Designing a nanobody against the acyl carrier protein of Malacoplasma iowae

The site on this acyl carrier protein from Malacoplasma iowae mixes two kinds of chemistry. Its helices expose methionine, leucine and isoleucine side chains among acidic residues and serines, so a binder must cover greasy surface while accommodating polar groups that would otherwise face water.

Target sequence: MNIKNDVIKIIKNELNIDLNEKKMGINFKEFGVDSLEIMELIIKIESEFDLSFPDDELLKLKTVNDLIGLIEQIKK

Starting nanobody: QVQLVETGGGLVQPGGSLRLSCTASGFTISSRWGTWYRQAPGKQRELVAVILPDGRVINYTDSVRGRFTISRDNTKNMVYLQMNSLKPEDTAVYYCNVQNVNSWGQGTQVTVSS

A model of the two together, with the target as the first chain:
Amino acid sequence: MNIKNDVIKIIKNELNIDLNEKKMGINFKEFGVDSLEIMELIIKIESEFDLSFPDDELLKLKTVNDLIGLIEQIKK
Amino acid sequence: QVQLVETGGGLVQPGGSLRLSCTASGFTISSRWGTWYRQAPGKQRELVAVILPDGRVINYTDSVRGRFTISRDNTKNMVYLQMNSLKPEDTAVYYCNVQNVNSWGQGTQVTVSS
Repeated sequence: MNIKNDVIKIIKNELNIDLNEKKMGINFKEFGVDSLEIMELIIKIESEFDLSFPDDELLKLKTVNDLIGLIEQIKK
Repeated sequence: QVQLVETGGGLVQPGGSLRLSCTASGFTISSRWGTWYRQAPGKQRELVAVILPDGRVINYTDSVRGRFTISRDNTKNMVYLQMNSLKPEDTAVYYCNVQNVNSWGQGTQVTVSS
């Protein structure tokens, strides 16, 4: 299981966005993803990874790297 | 035993209003975000609105902004969708769900017809 690769695939499928290393650290708002689109992504990730994000961590997410790090933290 | 039941749909004229209710049973929703989705004939299910456990609304899909209001009553274990200024394009089956529930109710049909 490679969490990073799985997240990249989910984002491509759900948002039709191709990620590269440069985009992994850019704020979601800067490449046109609004808060409802982020929530759709979060819902899919909770289902795919069988996890539950805490509200306070979810509100702090700004980048794809943030999301990957939080998944890794929950799954450890 | 975990169930979500949507009610409040119906046939309404353009410009009308409906209030949908989502009743959860078999679990408590107070720590979970609530959602409303809709699915029009021949289309994919789309997310309409999301509400956090404390009642803050994250956002609405653009086509309903200013017309729909998501709300919740944690003491009654319910999520609501107030739909005002209804348009024919709002015609769909409406489904609620909540965070980390992997089952769906049957939905409630909303039909807006002139």

Numbering runs sequentially along each chain, without an antibody scheme. All structures and outcomes were computed, so every effect on binding is a prediction. Each trial mutated the incumbent, the best design up to that point, and was compared with it.

Trial 1 made W33V in CDR1, where the tryptophan lay against target M39, I42, I43, E46 and L58. The variant ranked lower, and no reliable binding pose emerged. Valine was probably too short to span the patch that the indole had covered.

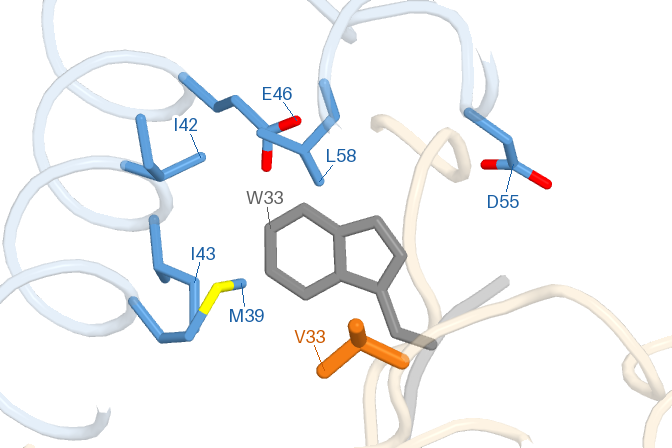
W33V near target M39, I42, I43, E46 and L58, with the old side chain gray, the new one orange and target residues blue. Only one of the repeated predictions is pictured each time, with dashes for its possible hydrogen bonds; only those that persist from model to model count as bonds in the text.

Trial 2 introduced P53S in CDR2, replacing a proline that rested against target D55. The modelled interface improved greatly, and the variant became the incumbent. Serine hydrogen-bonded to D55 through both backbone and side chain. Binder L52 also reached D55, and binder R56 formed a salt bridge with target D56, although binder D54 now sat near the like-charged D55. Proline has no backbone NH, so freeing that donor beside a carboxylate plausibly helped.

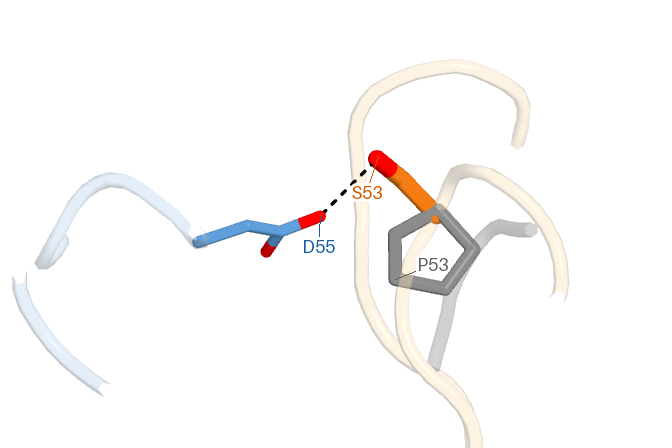
P53S beside target D55.

Trial 3 combined S53E, R56Y and N100T. The serine had bonded to target D55, the arginine had paired with target D56, and the CDR3 asparagine had hydrogen-bonded to target S52 and the backbone of L51. This design ranked far lower and had no dependable pose. Glutamate beside D55 could be repulsive, but the three mutations could not be separated.

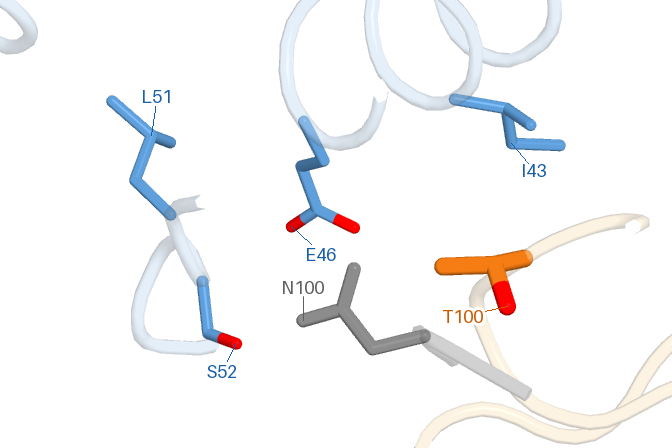
N100T near target E46, L51 and S52, with the variant laid onto the earlier design's pose.

In trial 4, W33F came with R56T and N102R. The tryptophan had covered target M39, I43, E46 and L58, R56 had its salt bridge to target D56, and N102 in CDR3 had no lasting partner. The combination ranked higher, and all three mutations were carried forward. Phenylalanine kept the tryptophan's partners, threonine made no consistent contact, and R102 paired with target D50. Binder D54 was also no longer close to target D55. Either the smaller ring or the rearranged charges might have helped.

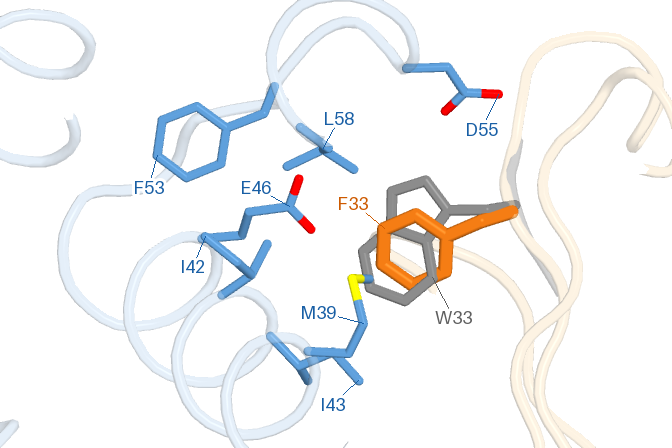
W33F among target M39, I43, E46 and L58.

Trial 5 paired T35K, at a CDR1 threonine that only grazed target I43, with N100D, at the asparagine bonded to target L51 and S52. The modelled interface deteriorated sharply, leaving no trustworthy pose. Lysine may have crowded a hydrophobic spot, while aspartate would have exchanged a hydrogen-bond donor for negative charge near an acidic surface. Neither was tested alone.

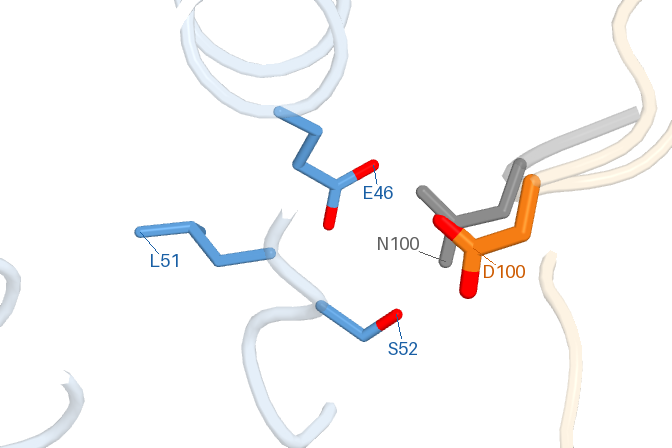
N100D near target E46, L51 and S52, with the variant superimposed on the earlier design's pose.

Trial 6 made F33Y and N59L. The phenylalanine had lain against target M39, I43, E46 and L58, and the CDR2 asparagine had hydrogen-bonded to target S35. Ranking higher, this variant became the incumbent. Tyrosine preserved the ring's contacts and added a hydrogen bond to E46, while the new leucine settled against target S35, L36 and M39. Nearby, binder L47 gained target M39 as binder I58 drew away from it, and binder D54 returned to the vicinity of target D55. Both substitutions suited their surroundings chemically, so the gain could not be assigned to either.

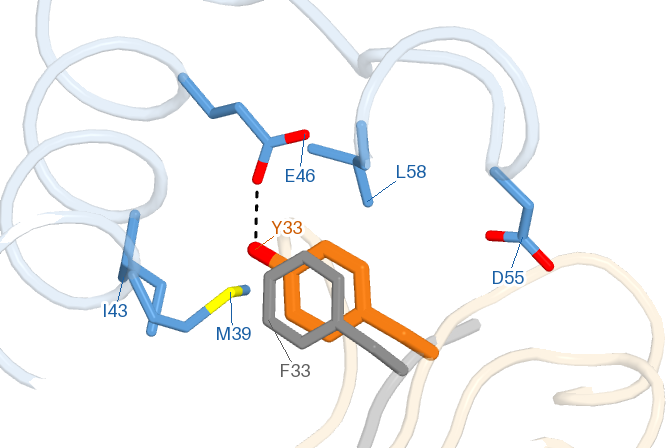
F33Y among target M39, I43, E46 and L58.

Trial 7 brought together Y33R, D54F and N100Y. It replaced the tyrosine that covered the hydrophobic patch and bonded to target E46, the aspartate near target D55, and the asparagine bonded to target L51 and S52. The result ranked far lower. Arginine formed a salt bridge with E46 and still touched M39, but lost I43 and L58. F54 found no stable partner, and Y100 leaned on target D50 and L51 without the former hydrogen bonds. The more favorable charges apparently could not offset the lost contacts.

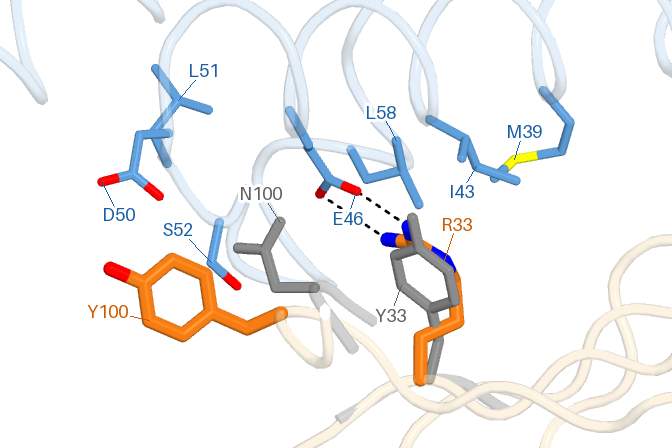
Y33R and N100Y with target M39, I43, E46, D50, L51, S52 and L58.

Trial 8 tested Y33M alone, removing the ring that met target M39, I43, E46 and L58. A large deterioration of the modelled interface followed. Methionine retained M39 and I43 but reached neither E46 nor L58. Hydrophobicity alone seemed insufficient here, and a broad, rigid ring probably bridged the patch better than a flexible chain.

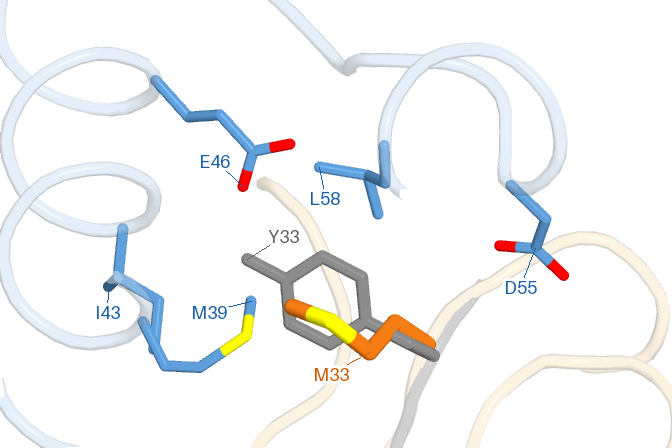
Y33M near target M39, I43, E46 and L58.

Trial 9 combined Y33R, at that same tyrosine, with L59N, at the binder leucine touching target S35, L36 and M39. It ranked lower. Arginine paired with target E46 and contacted M39 and L58, but again missed I43. Asparagine recovered its hydrogen bond to S35 and still touched L36, while giving up M39. Together, the mutations suggested that polar bonds were a poor exchange for this nonpolar coverage.

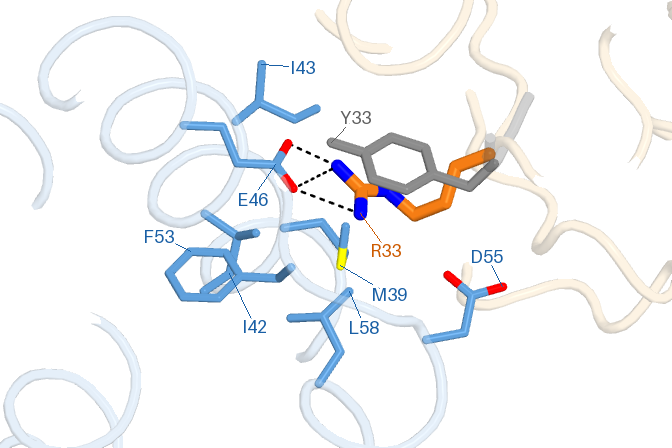
Y33R near target M39, I43, E46 and L58.

Trial 10 made N100Q, lengthening the amide that bonded to target S52 and the L51 backbone. The ranking was essentially unchanged, and the incumbent stayed. Glutamine hydrogen-bonded to the backbone of target E46 and L51 and lay against L51 and S52. It appeared to trade one workable arrangement for another.

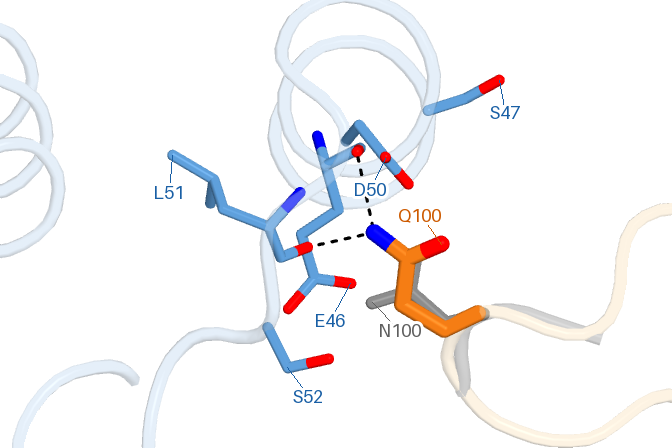
N100Q beside target E46, L51 and S52.

In trial 11, S53I replaced the serine whose backbone and hydroxyl both bonded to target D55. The modelled interface held about level, so serine was retained. Isoleucine kept the backbone bond and rested its side chain against D55. The hydroxyl therefore looked dispensable, suggesting that the earlier gain had owed more to removing proline.

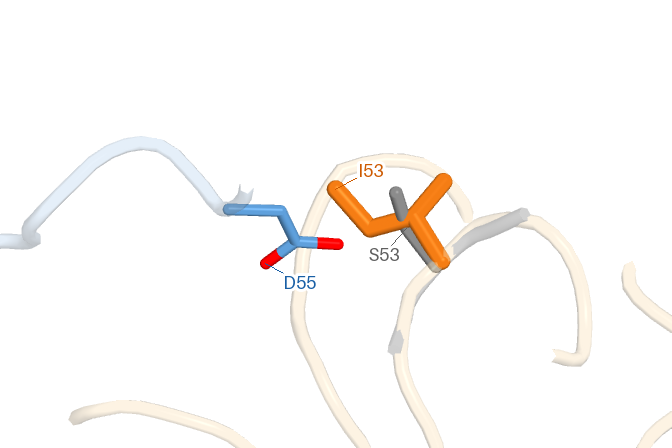
S53I beside target D55.

Trial 12 made L52F at the CDR2 leucine that contacted target D55 and L59. The modelled interface deteriorated. Phenylalanine kept both partners and added target L58, so the contacts did not explain the loss. The ring may simply have fitted less comfortably.

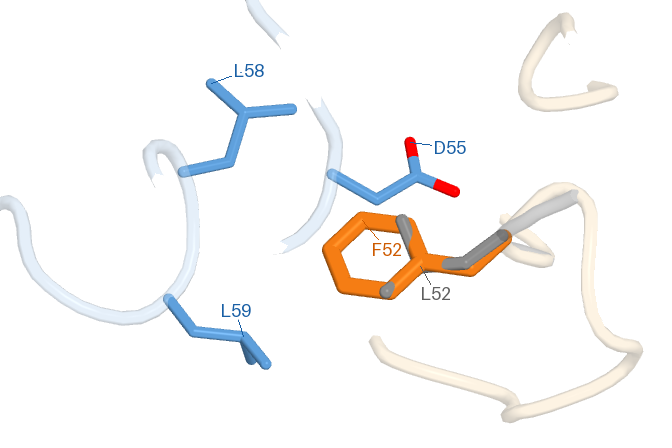
L52F with target D55, L58 and L59.

Trial 13 tried L59Y at the binder leucine lying against target S35, L36 and M39. This one ranked far lower. Tyrosine still met S35 and L36 but lost M39, perhaps because a long, flat ring could not tuck in as the branched leucine had.

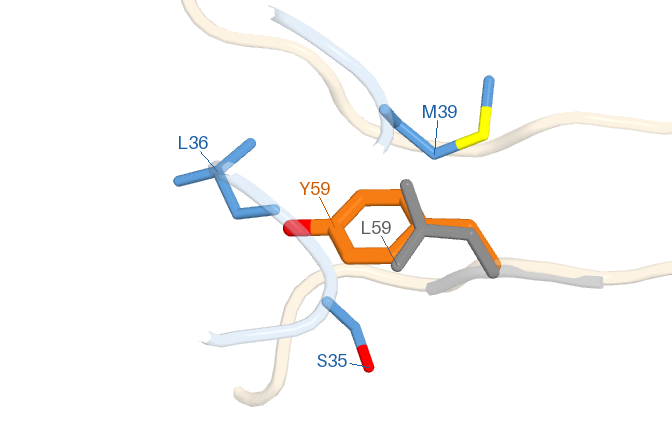
L59Y with target S35, L36 and M39.

Trial 14 combined Y33F, V50F and N100M. The tyrosine had covered the hydrophobic patch and bonded to target E46, the CDR2 valine had touched target M39, and the asparagine had bonded to target L51 and S52. The ranking barely moved, and the incumbent remained. F50 contacted M39, while binder F33, L47 and L59 all lost it. Methionine lay against target L51 and S52 without hydrogen bonds. The hydrogen bond from position 33 to target E46 and the backbone bond from binder S53 to target D55 also disappeared. New packing may have compensated, which suggested that these bonds were not indispensable.

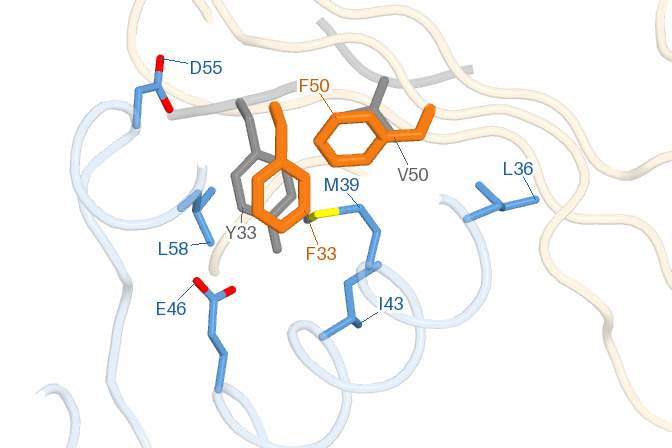
Y33F and V50F with target L36, M39, I43, E46 and L58.

Trial 15 made Y33W, L52I and I58L. The tyrosine had spanned target M39, I43, E46 and L58, binder L52 had met target D55 and L59, and binder I58 in CDR2 had only brushed target M39 and L59. The modelled interface deteriorated substantially. Tryptophan lost I43 and the E46 hydrogen bond, isoleucine lost target L59, and the new leucine remained peripheral. Even conservative changes evidently disturbed the fit, though none could be singled out.

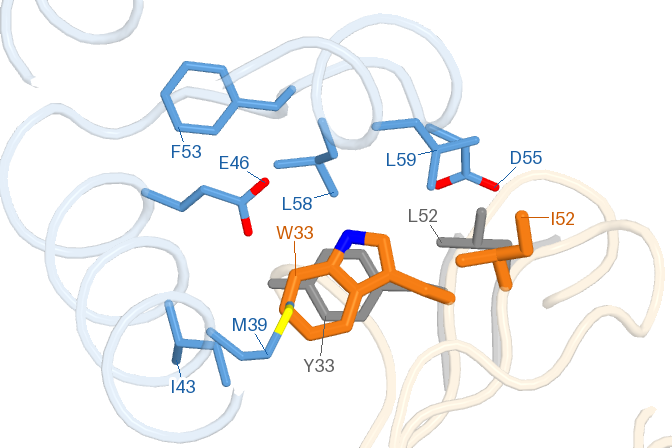
Y33W and L52I with target M39, I43, E46, D55, L58 and L59.

Trial 16 paired L52R with S53Y, replacing the leucine against target D55 and L59 and the serine bonded to D55. The variant ranked far lower. Arginine formed a salt bridge with D55 but left target L59, and tyrosine touched D55 without either hydrogen bond. Two bulky side chains may have displaced the loop, at a cost that the charge pair did not repay.

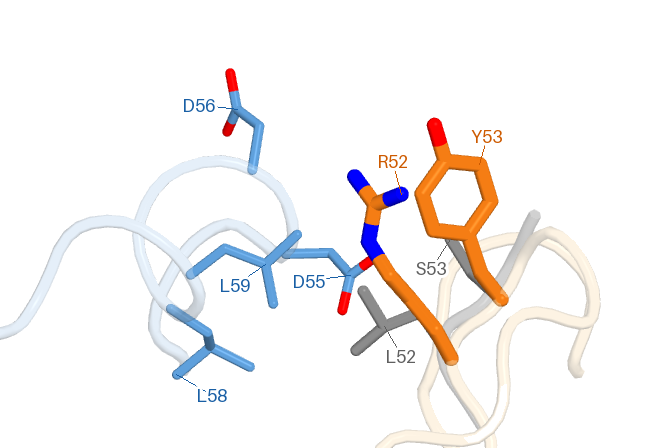
L52R and S53Y near target D55, D56, L58 and L59.

The best design was the incumbent from trial 6, carrying W33Y, P53S, R56T, N59L and N102R. It ranked far higher than the start, with a confidently predicted interface. In this model, binder R102 hydrogen-bonded to target S47 instead of pairing with D50.

Final nanobody: QVQLVETGGGLVQPGGSLRLSCTASGFTISSRYGTWYRQAPGKQRELVAVILSDGTVILYTDSVRGRFTISRDNTKNMVYLQMNSLKPEDTAVYYCNVQNVRSWGQGTQVTVSS

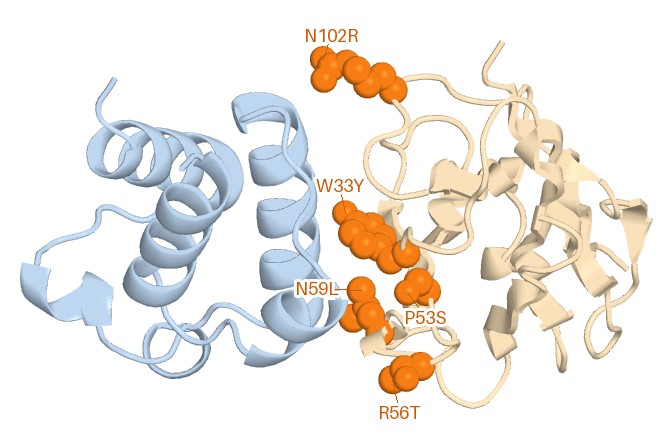
The whole final complex, with the target pale blue, the binder pale orange and side chains that differ from the start shown as orange spheres.

The predictions favored an aromatic ring at binder position 33 across target M39, I43, E46 and L58, with tyrosine also able to bond to E46. They favored binder leucines at 52, against target D55 and L59, and at 59, against target S35, L36 and M39, supported by framework L47 and CDR2 V50. At binder position 53, serine or isoleucine served, probably by offering a free backbone NH to target D55. In CDR3, Q99 and an amide at 100 engaged target E46 and the loop from L51 to F53, although methionine at 100 was tolerated in one combination.

The models argued against valine or methionine at binder position 33, proline at 53, phenylalanine at 52 and tyrosine at 59. Arginine at 33 or 52 and added acids at 53 or 100 appeared only in combinations that ranked lower, so they warranted caution. Despite the target's acidity, designs that gained a salt bridge while surrendering hydrophobic contact at these central positions were consistently predicted to bind less well.